Researcher: The target is the methyl-accepting chemotaxis protein from Weissella cibaria.

Target sequence: MLEASQELSAPLADVTQQLNQLTHSITKSNKNISEDFTAMKDALERNNFAVLELVQNVENLMNQLRR

Starting binder: DEDEEEDEENERLVEEIERLAAETVRRIRASSDADSEESRQVKKQLKNVITLVKNADKLIKRHKGGSPVLRRNIKLQLKVIKSALKELLDALNA

Modeller: Every structure and outcome here comes from prediction, not from laboratory measurement.

Researcher: What do E38D and L59A do to the starting binder?

Modeller: Predicted binding is reduced, and the variant has no reliable placement on the target. Binder Glu38 lay against target Asn60 and Leu61, and binder Leu59 against target Met40. Both substitutions shorten a side chain, perhaps leaving it out of reach. The starting design stays.

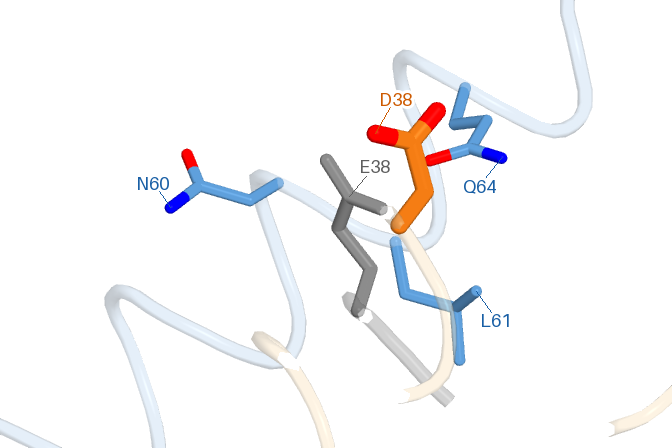
E38D overlaid on the earlier pose near target Asn60, Leu61 and Gln64, with the old side chain gray, the new one orange and target residues blue. Each close-up shows one of several predicted models, with close polar atoms joined by dashes; only those that persist from model to model count as bonds in the text.

Researcher: How about Q45S with H63N?

Modeller: Predicted binding is greatly improved. Binder Gln45 hydrogen-bonded to target Glu53; Ser45 bonds to target Asn57 instead, while still touching Glu53 and Leu54. Binder Gln41 gains a backbone hydrogen bond with Asn57 too. In the binder's loop, Asn63 keeps the histidine's contact with target Met40. A smaller residue at 45 may let the helices settle together, though either substitution could be responsible. Both enter the best design so far.

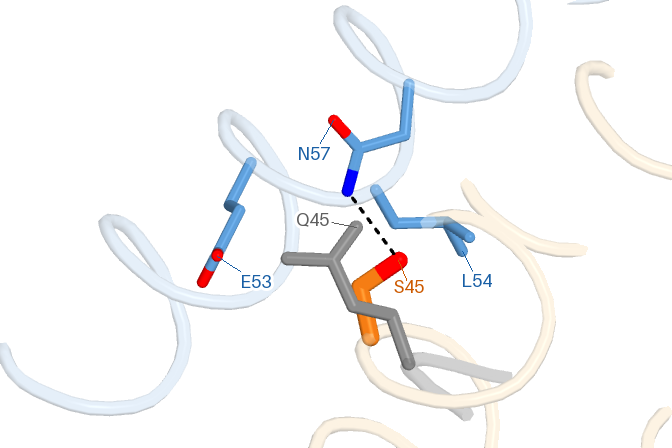
Q45S beside target Glu53, Leu54 and Asn57.

Researcher: And adding E38Q and V80D to that?

Modeller: Predicted binding is sharply reduced, with no dependable pose, so neither is kept. Binder Glu38, which now also reaches target Gln64, loses its charge. Binder Val80, on the third helix, rested on target Val51, and burying an aspartate against that nonpolar side chain would probably be costly.

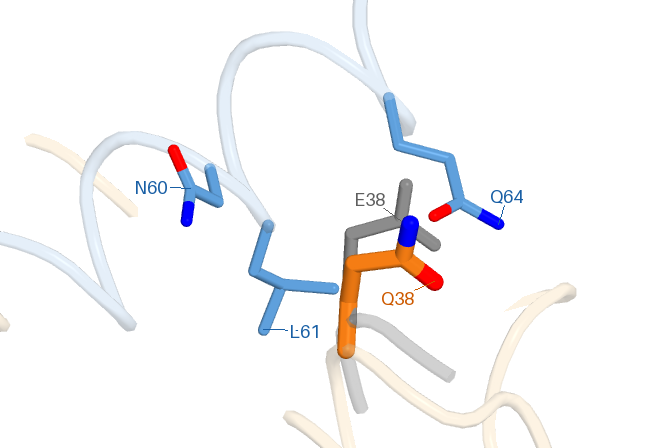
E38Q near target Asn60, Leu61 and Gln64.

Researcher: What happens with E87L and L92M?

Modeller: They bring a large reduction in predicted binding and leave the pose uncertain. Near the binder's C-terminus, Glu87 touched target Met62 and Leu92 touched target Leu65. Both replacements look compatible with those nonpolar partners, so the contacts don't explain the loss. We keep neither.

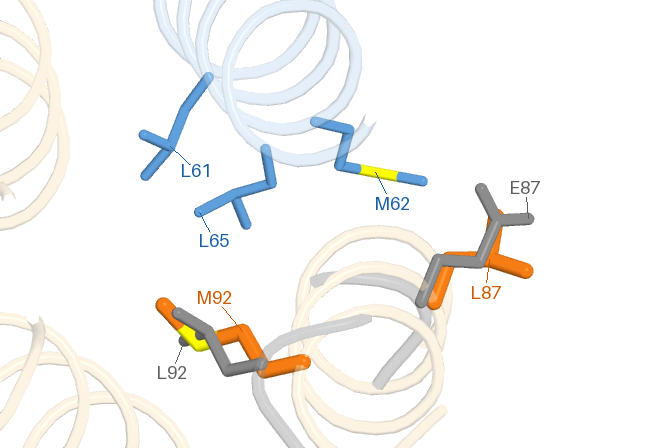
E87L and L92M overlaid on the earlier pose near target Leu61, Met62 and Leu65.

Researcher: Suppose E87L goes with E38R.

Modeller: Predicted binding is again much reduced, without a trustworthy pose. Arginine reverses the charge of binder Glu38 and adds length beside target Asn60, Leu61 and Gln64, while leucine removes the acid beside target Met62. Sharing E87L with the previous round makes it suspect, but doesn't isolate it. The pair is dropped.

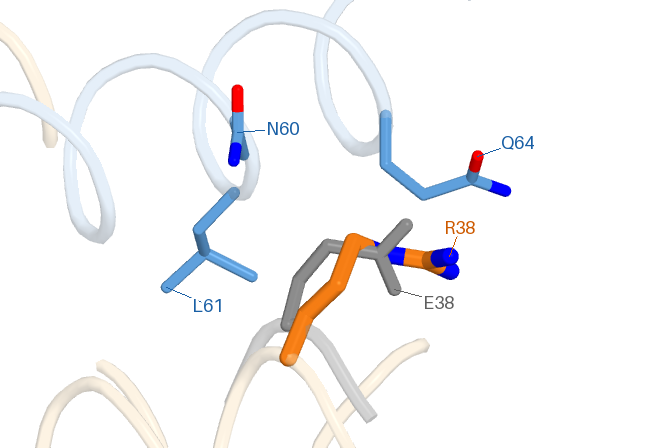
E38R near target Asn60, Leu61 and Gln64.

Researcher: What about Q41K and L46I on the binder's second helix?

Modeller: Predicted binding is strongly reduced, so both are discarded. Binder Lys41 keeps glutamine's contacts with target Asn57, but Ile46 only grazes target Leu54, where leucine sat firmly. Isoleucine branches nearer the backbone and may fill that space poorly. Binder Gln77 also loses target Val51, and new contacts with target Gln64 and Met62 apparently don't compensate.

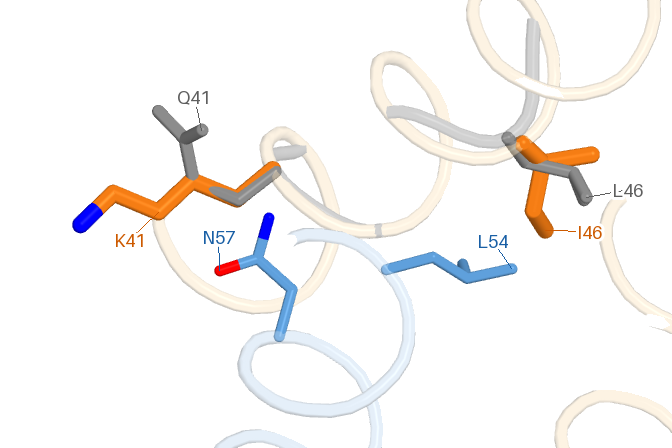
Q41K and L46I near target Leu54 and Asn57, with the old binder overlaid on the new pose.

Researcher: How do S36F and N48W fare?

Modeller: The reduction in predicted binding is large, and no convincing pose emerges. Binder Ser36, in a loop, only brushed target Leu61, as binder Asn48 did target Ala50. These edge positions may lack room for aromatic rings. Neither substitution stays.

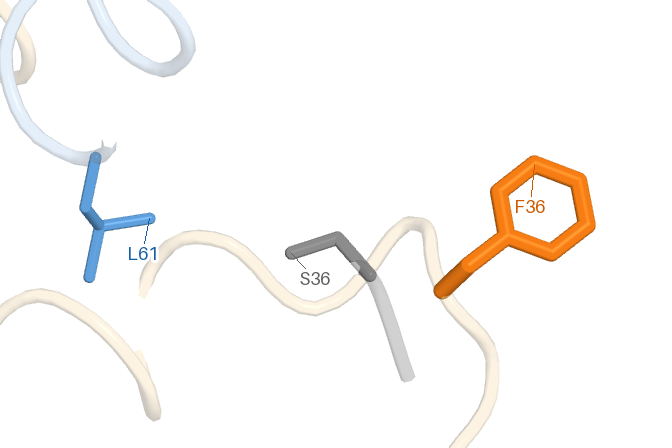
S36F overlaid on the earlier pose near target Leu61.

Researcher: And E38R together with I81H?

Modeller: Predicted binding is heavily reduced, with the placement unresolved, and we keep neither. Besides the charge reversal at binder position 38, a polar ring replaces binder Ile81, which lay on target Val51 and Leu54. That greasy patch probably suits histidine poorly, though the two effects can't be separated.

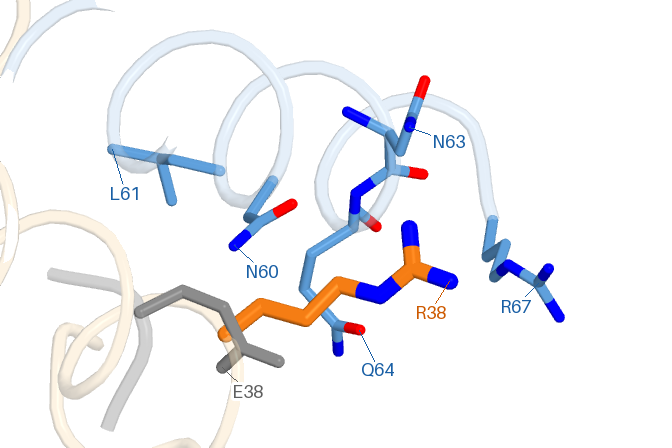
E38R overlaid on the earlier pose near target Asn60, Leu61, Gln64 and Arg67.

Researcher: What comes of D57Q and A91E?

Modeller: Predicted binding is improved. Binder Ala91 scarcely reached target Met62 and Leu65. Glu91 lies against both and against target Arg66, with which it forms a salt bridge. Binder position 57 has no consistent target contact before or after, so the longer reach at 91 is the likelier explanation. Both join the best design so far.

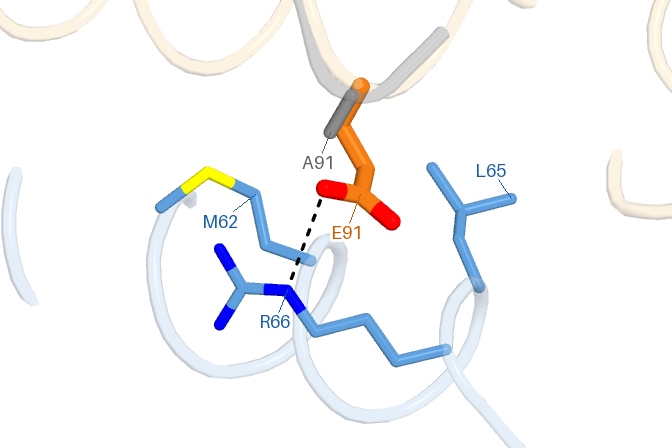
A91E beside target Met62, Leu65 and Arg66.

Researcher: Now S45A with L92V?

Modeller: Predicted binding is markedly reduced, and the binder shifts. Its Ala45 loses serine's hydrogen bond to target Asn57 and only skims Leu54 and Leu61. Its Val92 no longer holds target Leu65, perhaps being too short, and binder Ile28 and Asp33 lose target Leu61 and Leu65 respectively. The pair is set aside.

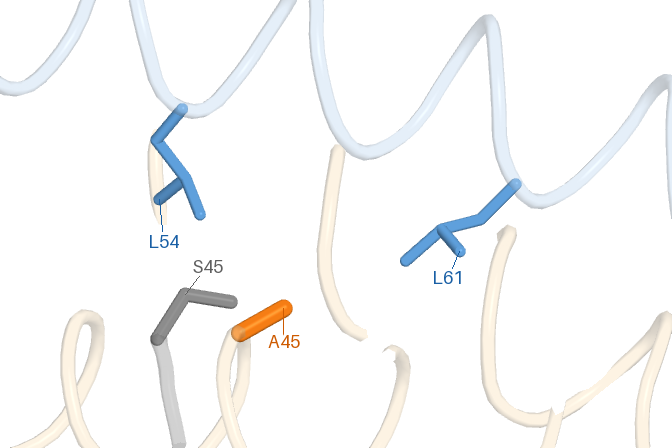
S45A near target Leu54 and Leu61, with the old binder overlaid on the new pose.

Researcher: What do V53L and L59Y give?

Modeller: Reduced predicted binding, so neither is retained. Binder position 53 only brushes target Asn47 either way. Binder Tyr59 keeps leucine's contact with target Met40 but loses Ala39, while binder Ile60 and Asn63 come off Met40. The larger ring may prop this end of the interface apart.

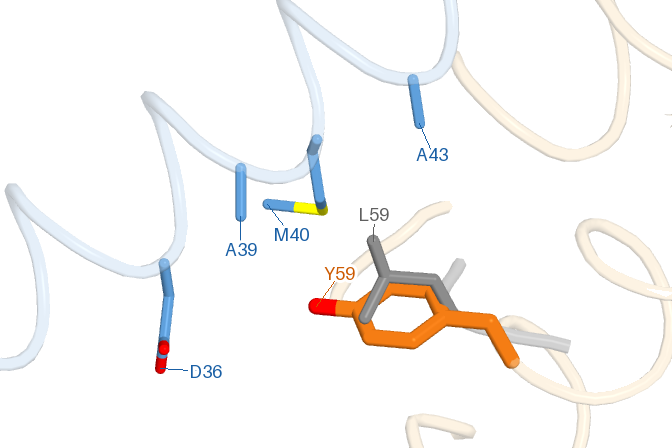
L59Y near target Asp36, Ala39, Met40 and Ala43.

Researcher: How about V49I and A56H?

Modeller: Predicted binding is substantially reduced. Binder Ile49 touches target Ala50 and Val51, as valine did. Binder His56 reaches further than alanine, contacting target Ala43 and Leu44 and hydrogen-bonding to Asn47 and the Met40 backbone. Yet binder Ile60 and Leu70 lose target Leu44, and Leu59 loses Ala39, suggesting that the ring crowds its neighbours. Neither is adopted.

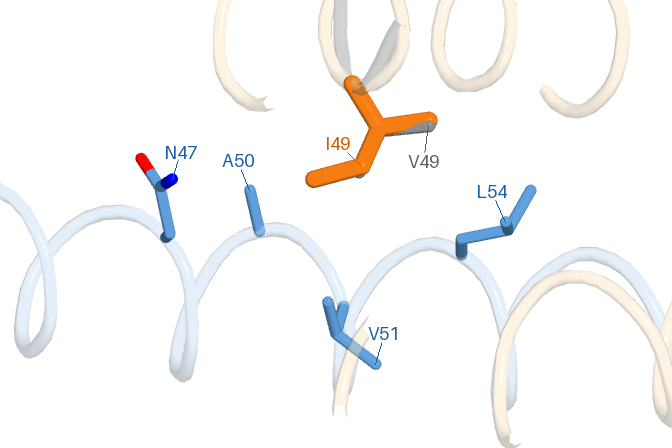
V49I near target Ala50, Val51 and Leu54, with the old binder overlaid on the new pose.

Researcher: And S45G with L70F?

Modeller: Predicted binding is essentially unchanged, and the best design so far stands. Binder Phe70 covers target Phe37, Met40 and Leu44, just as leucine did. Binder Gly45 hardly meets target Leu54, and the hydrogen bonds from binder positions 41 and 45 to target Asn57 disappear. Those bonds may be dispensable, unless phenylalanine offsets their loss.

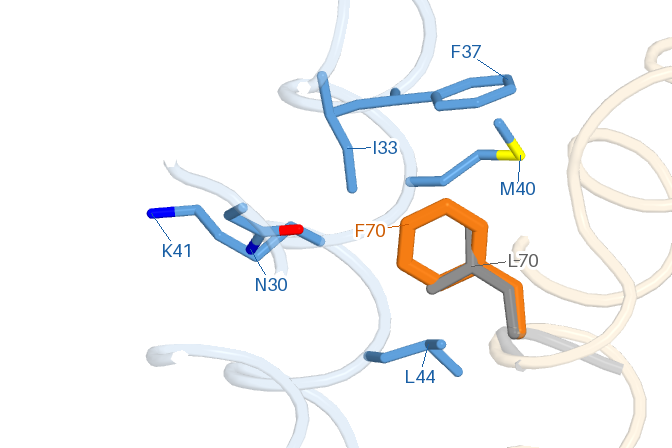
L70F near target Phe37, Met40 and Leu44, with the old binder overlaid on the new pose.

Researcher: What happens with V49W and L59M?

Modeller: Predicted binding ends up far reduced, with no credible pose. Binder Val49 sat against target Ala50 and Val51, where tryptophan may be too bulky. Methionine also replaces the branched binder Leu59 with a more flexible chain beside target Ala39 and Met40. Both are left out.

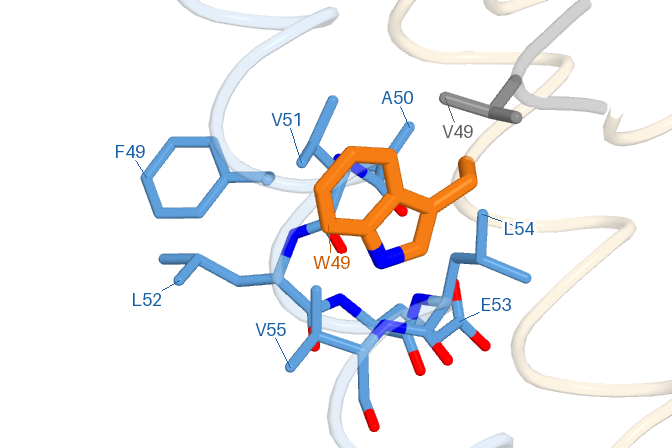
V49W overlaid on the earlier pose near target Ala50, Val51 and Leu54.

Researcher: Suppose L70F is paired with A56T.

Modeller: That pair improves predicted binding and enters the best design so far. Binder Ala56 made only glancing contact with target Ala43, Leu44 and Asn47. Thr56 rests on the first two and hydrogen-bonds to Asn47, plausibly offering a methyl and a hydroxyl without histidine's bulk. Binder Phe70 keeps leucine's partners. Target Leu44 gains binder Asn73 but loses Ile60 and Ile74.

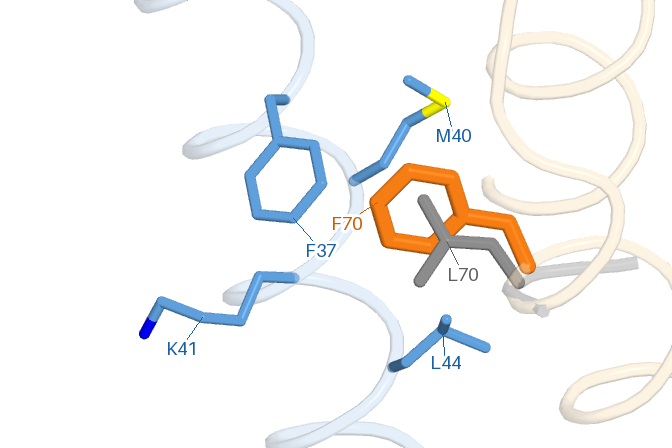
L70F beside target Phe37, Met40, Lys41 and Leu44.

Researcher: What about Q41E and F70L?

Modeller: Predicted binding stays about level, so we keep the previous design. Binder Glu41 retains the contacts with target Asn57, though its charge sits near the like charge of target Glu53. Binder Leu70 touches the same residues as phenylalanine. This hints that threonine drove the preceding gain, although Q41E clouds the comparison.

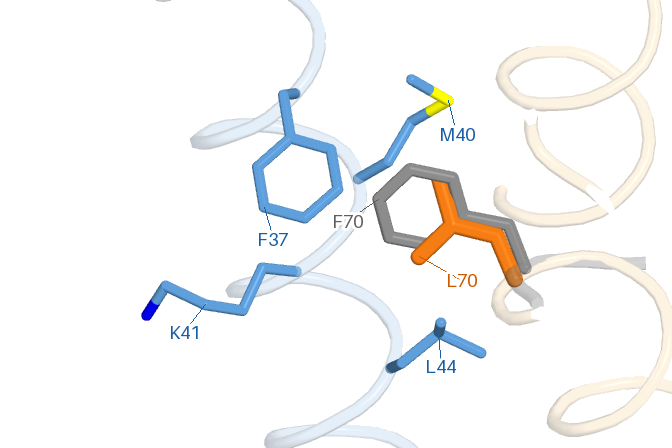
F70L beside target Phe37, Met40, Lys41 and Leu44.

Researcher: And D33E with E91V?

Modeller: There is little change in predicted binding, and neither is carried forward. In the binder's loop, Glu33 adds target Leu61 and Gln64 to aspartate's contact with Leu65. Binder Val91 loses the salt bridge but still touches target Met62, Leu65 and Arg66. Covering that patch may matter more than charge, or Glu33 may compensate.

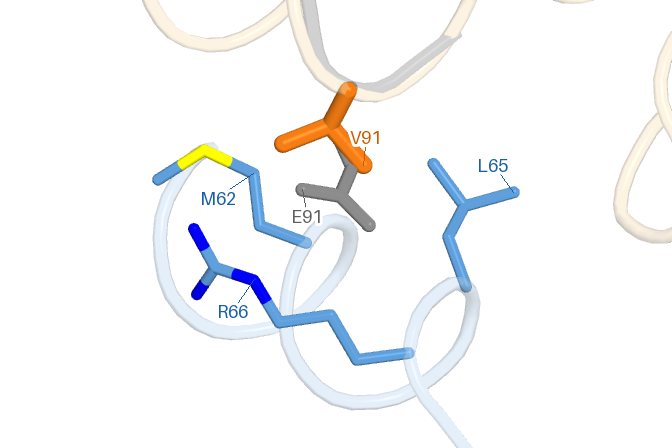
E91V beside target Met62, Leu65 and Arg66.

Researcher: How do I81L and E91H fare?

Modeller: Predicted binding is reduced. Binder Leu81 keeps isoleucine's partners, target Val51 and Leu54. Binder His91 still meets target Met62 and Arg66, but loses both the salt bridge and Leu65, which may account for the decline. Neither is kept.

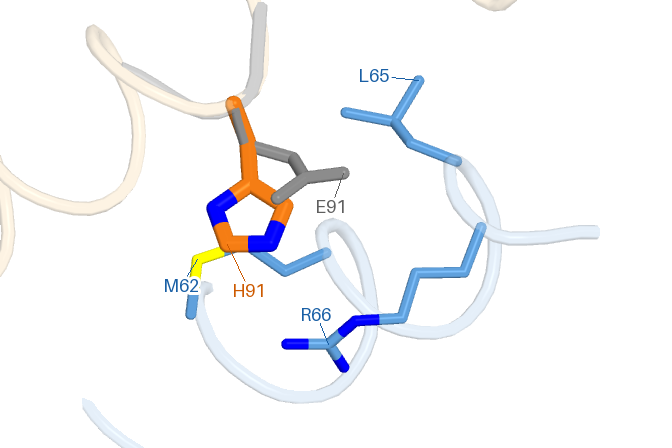
E91H beside target Met62, Leu65 and Arg66.

Researcher: Which design comes out best overall?

Modeller: The one carrying Q45S, A56T, D57Q, H63N, L70F and A91E. Its predicted binding is greatly improved over the start, and its modelled interface is confident.

Final binder: DEDEEEDEENERLVEEIERLAAETVRRIRASSDADSEESRQVKKSLKNVITLVKNTQKLIKRNKGGSPVFRRNIKLQLKVIKSALKELLDELNA

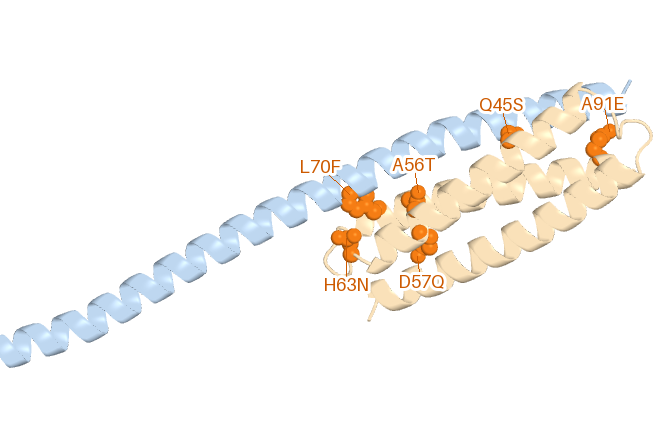
The final complex, with the target pale blue, the binder pale orange and side chains that differ from the start shown as orange spheres.

Researcher: What does this target want from a binder?

Modeller: The predictions favor close nonpolar packing along its helical face. Binder Leu59 and either leucine or phenylalanine at 70 cover the region around target Met40. Binder Leu46, Val49, Val80 and Ile81 cover target Ala50, Val51 and Leu54. Binder Ile28, Val42, Leu88 and Leu92 cover target Val58, Leu61 and Leu65.

Among polar residues, they favor compact binder Ser45 near target Asn57, and binder Thr56 and Gln77 bonding to target Asn47. Binder position 91 suits glutamate, or perhaps valine, spanning target Met62, Leu65 and Arg66. Binder Glu38 seems worth preserving, since every variant replacing it lacks a reliable pose.

They argue against large rings at binder positions 49, 56 and 59, polar or charged groups at 80 and 81, and replacing Leu46, Leu59, Glu87 or Leu92. Because the substitutions come in pairs, each of these preferences remains an inference.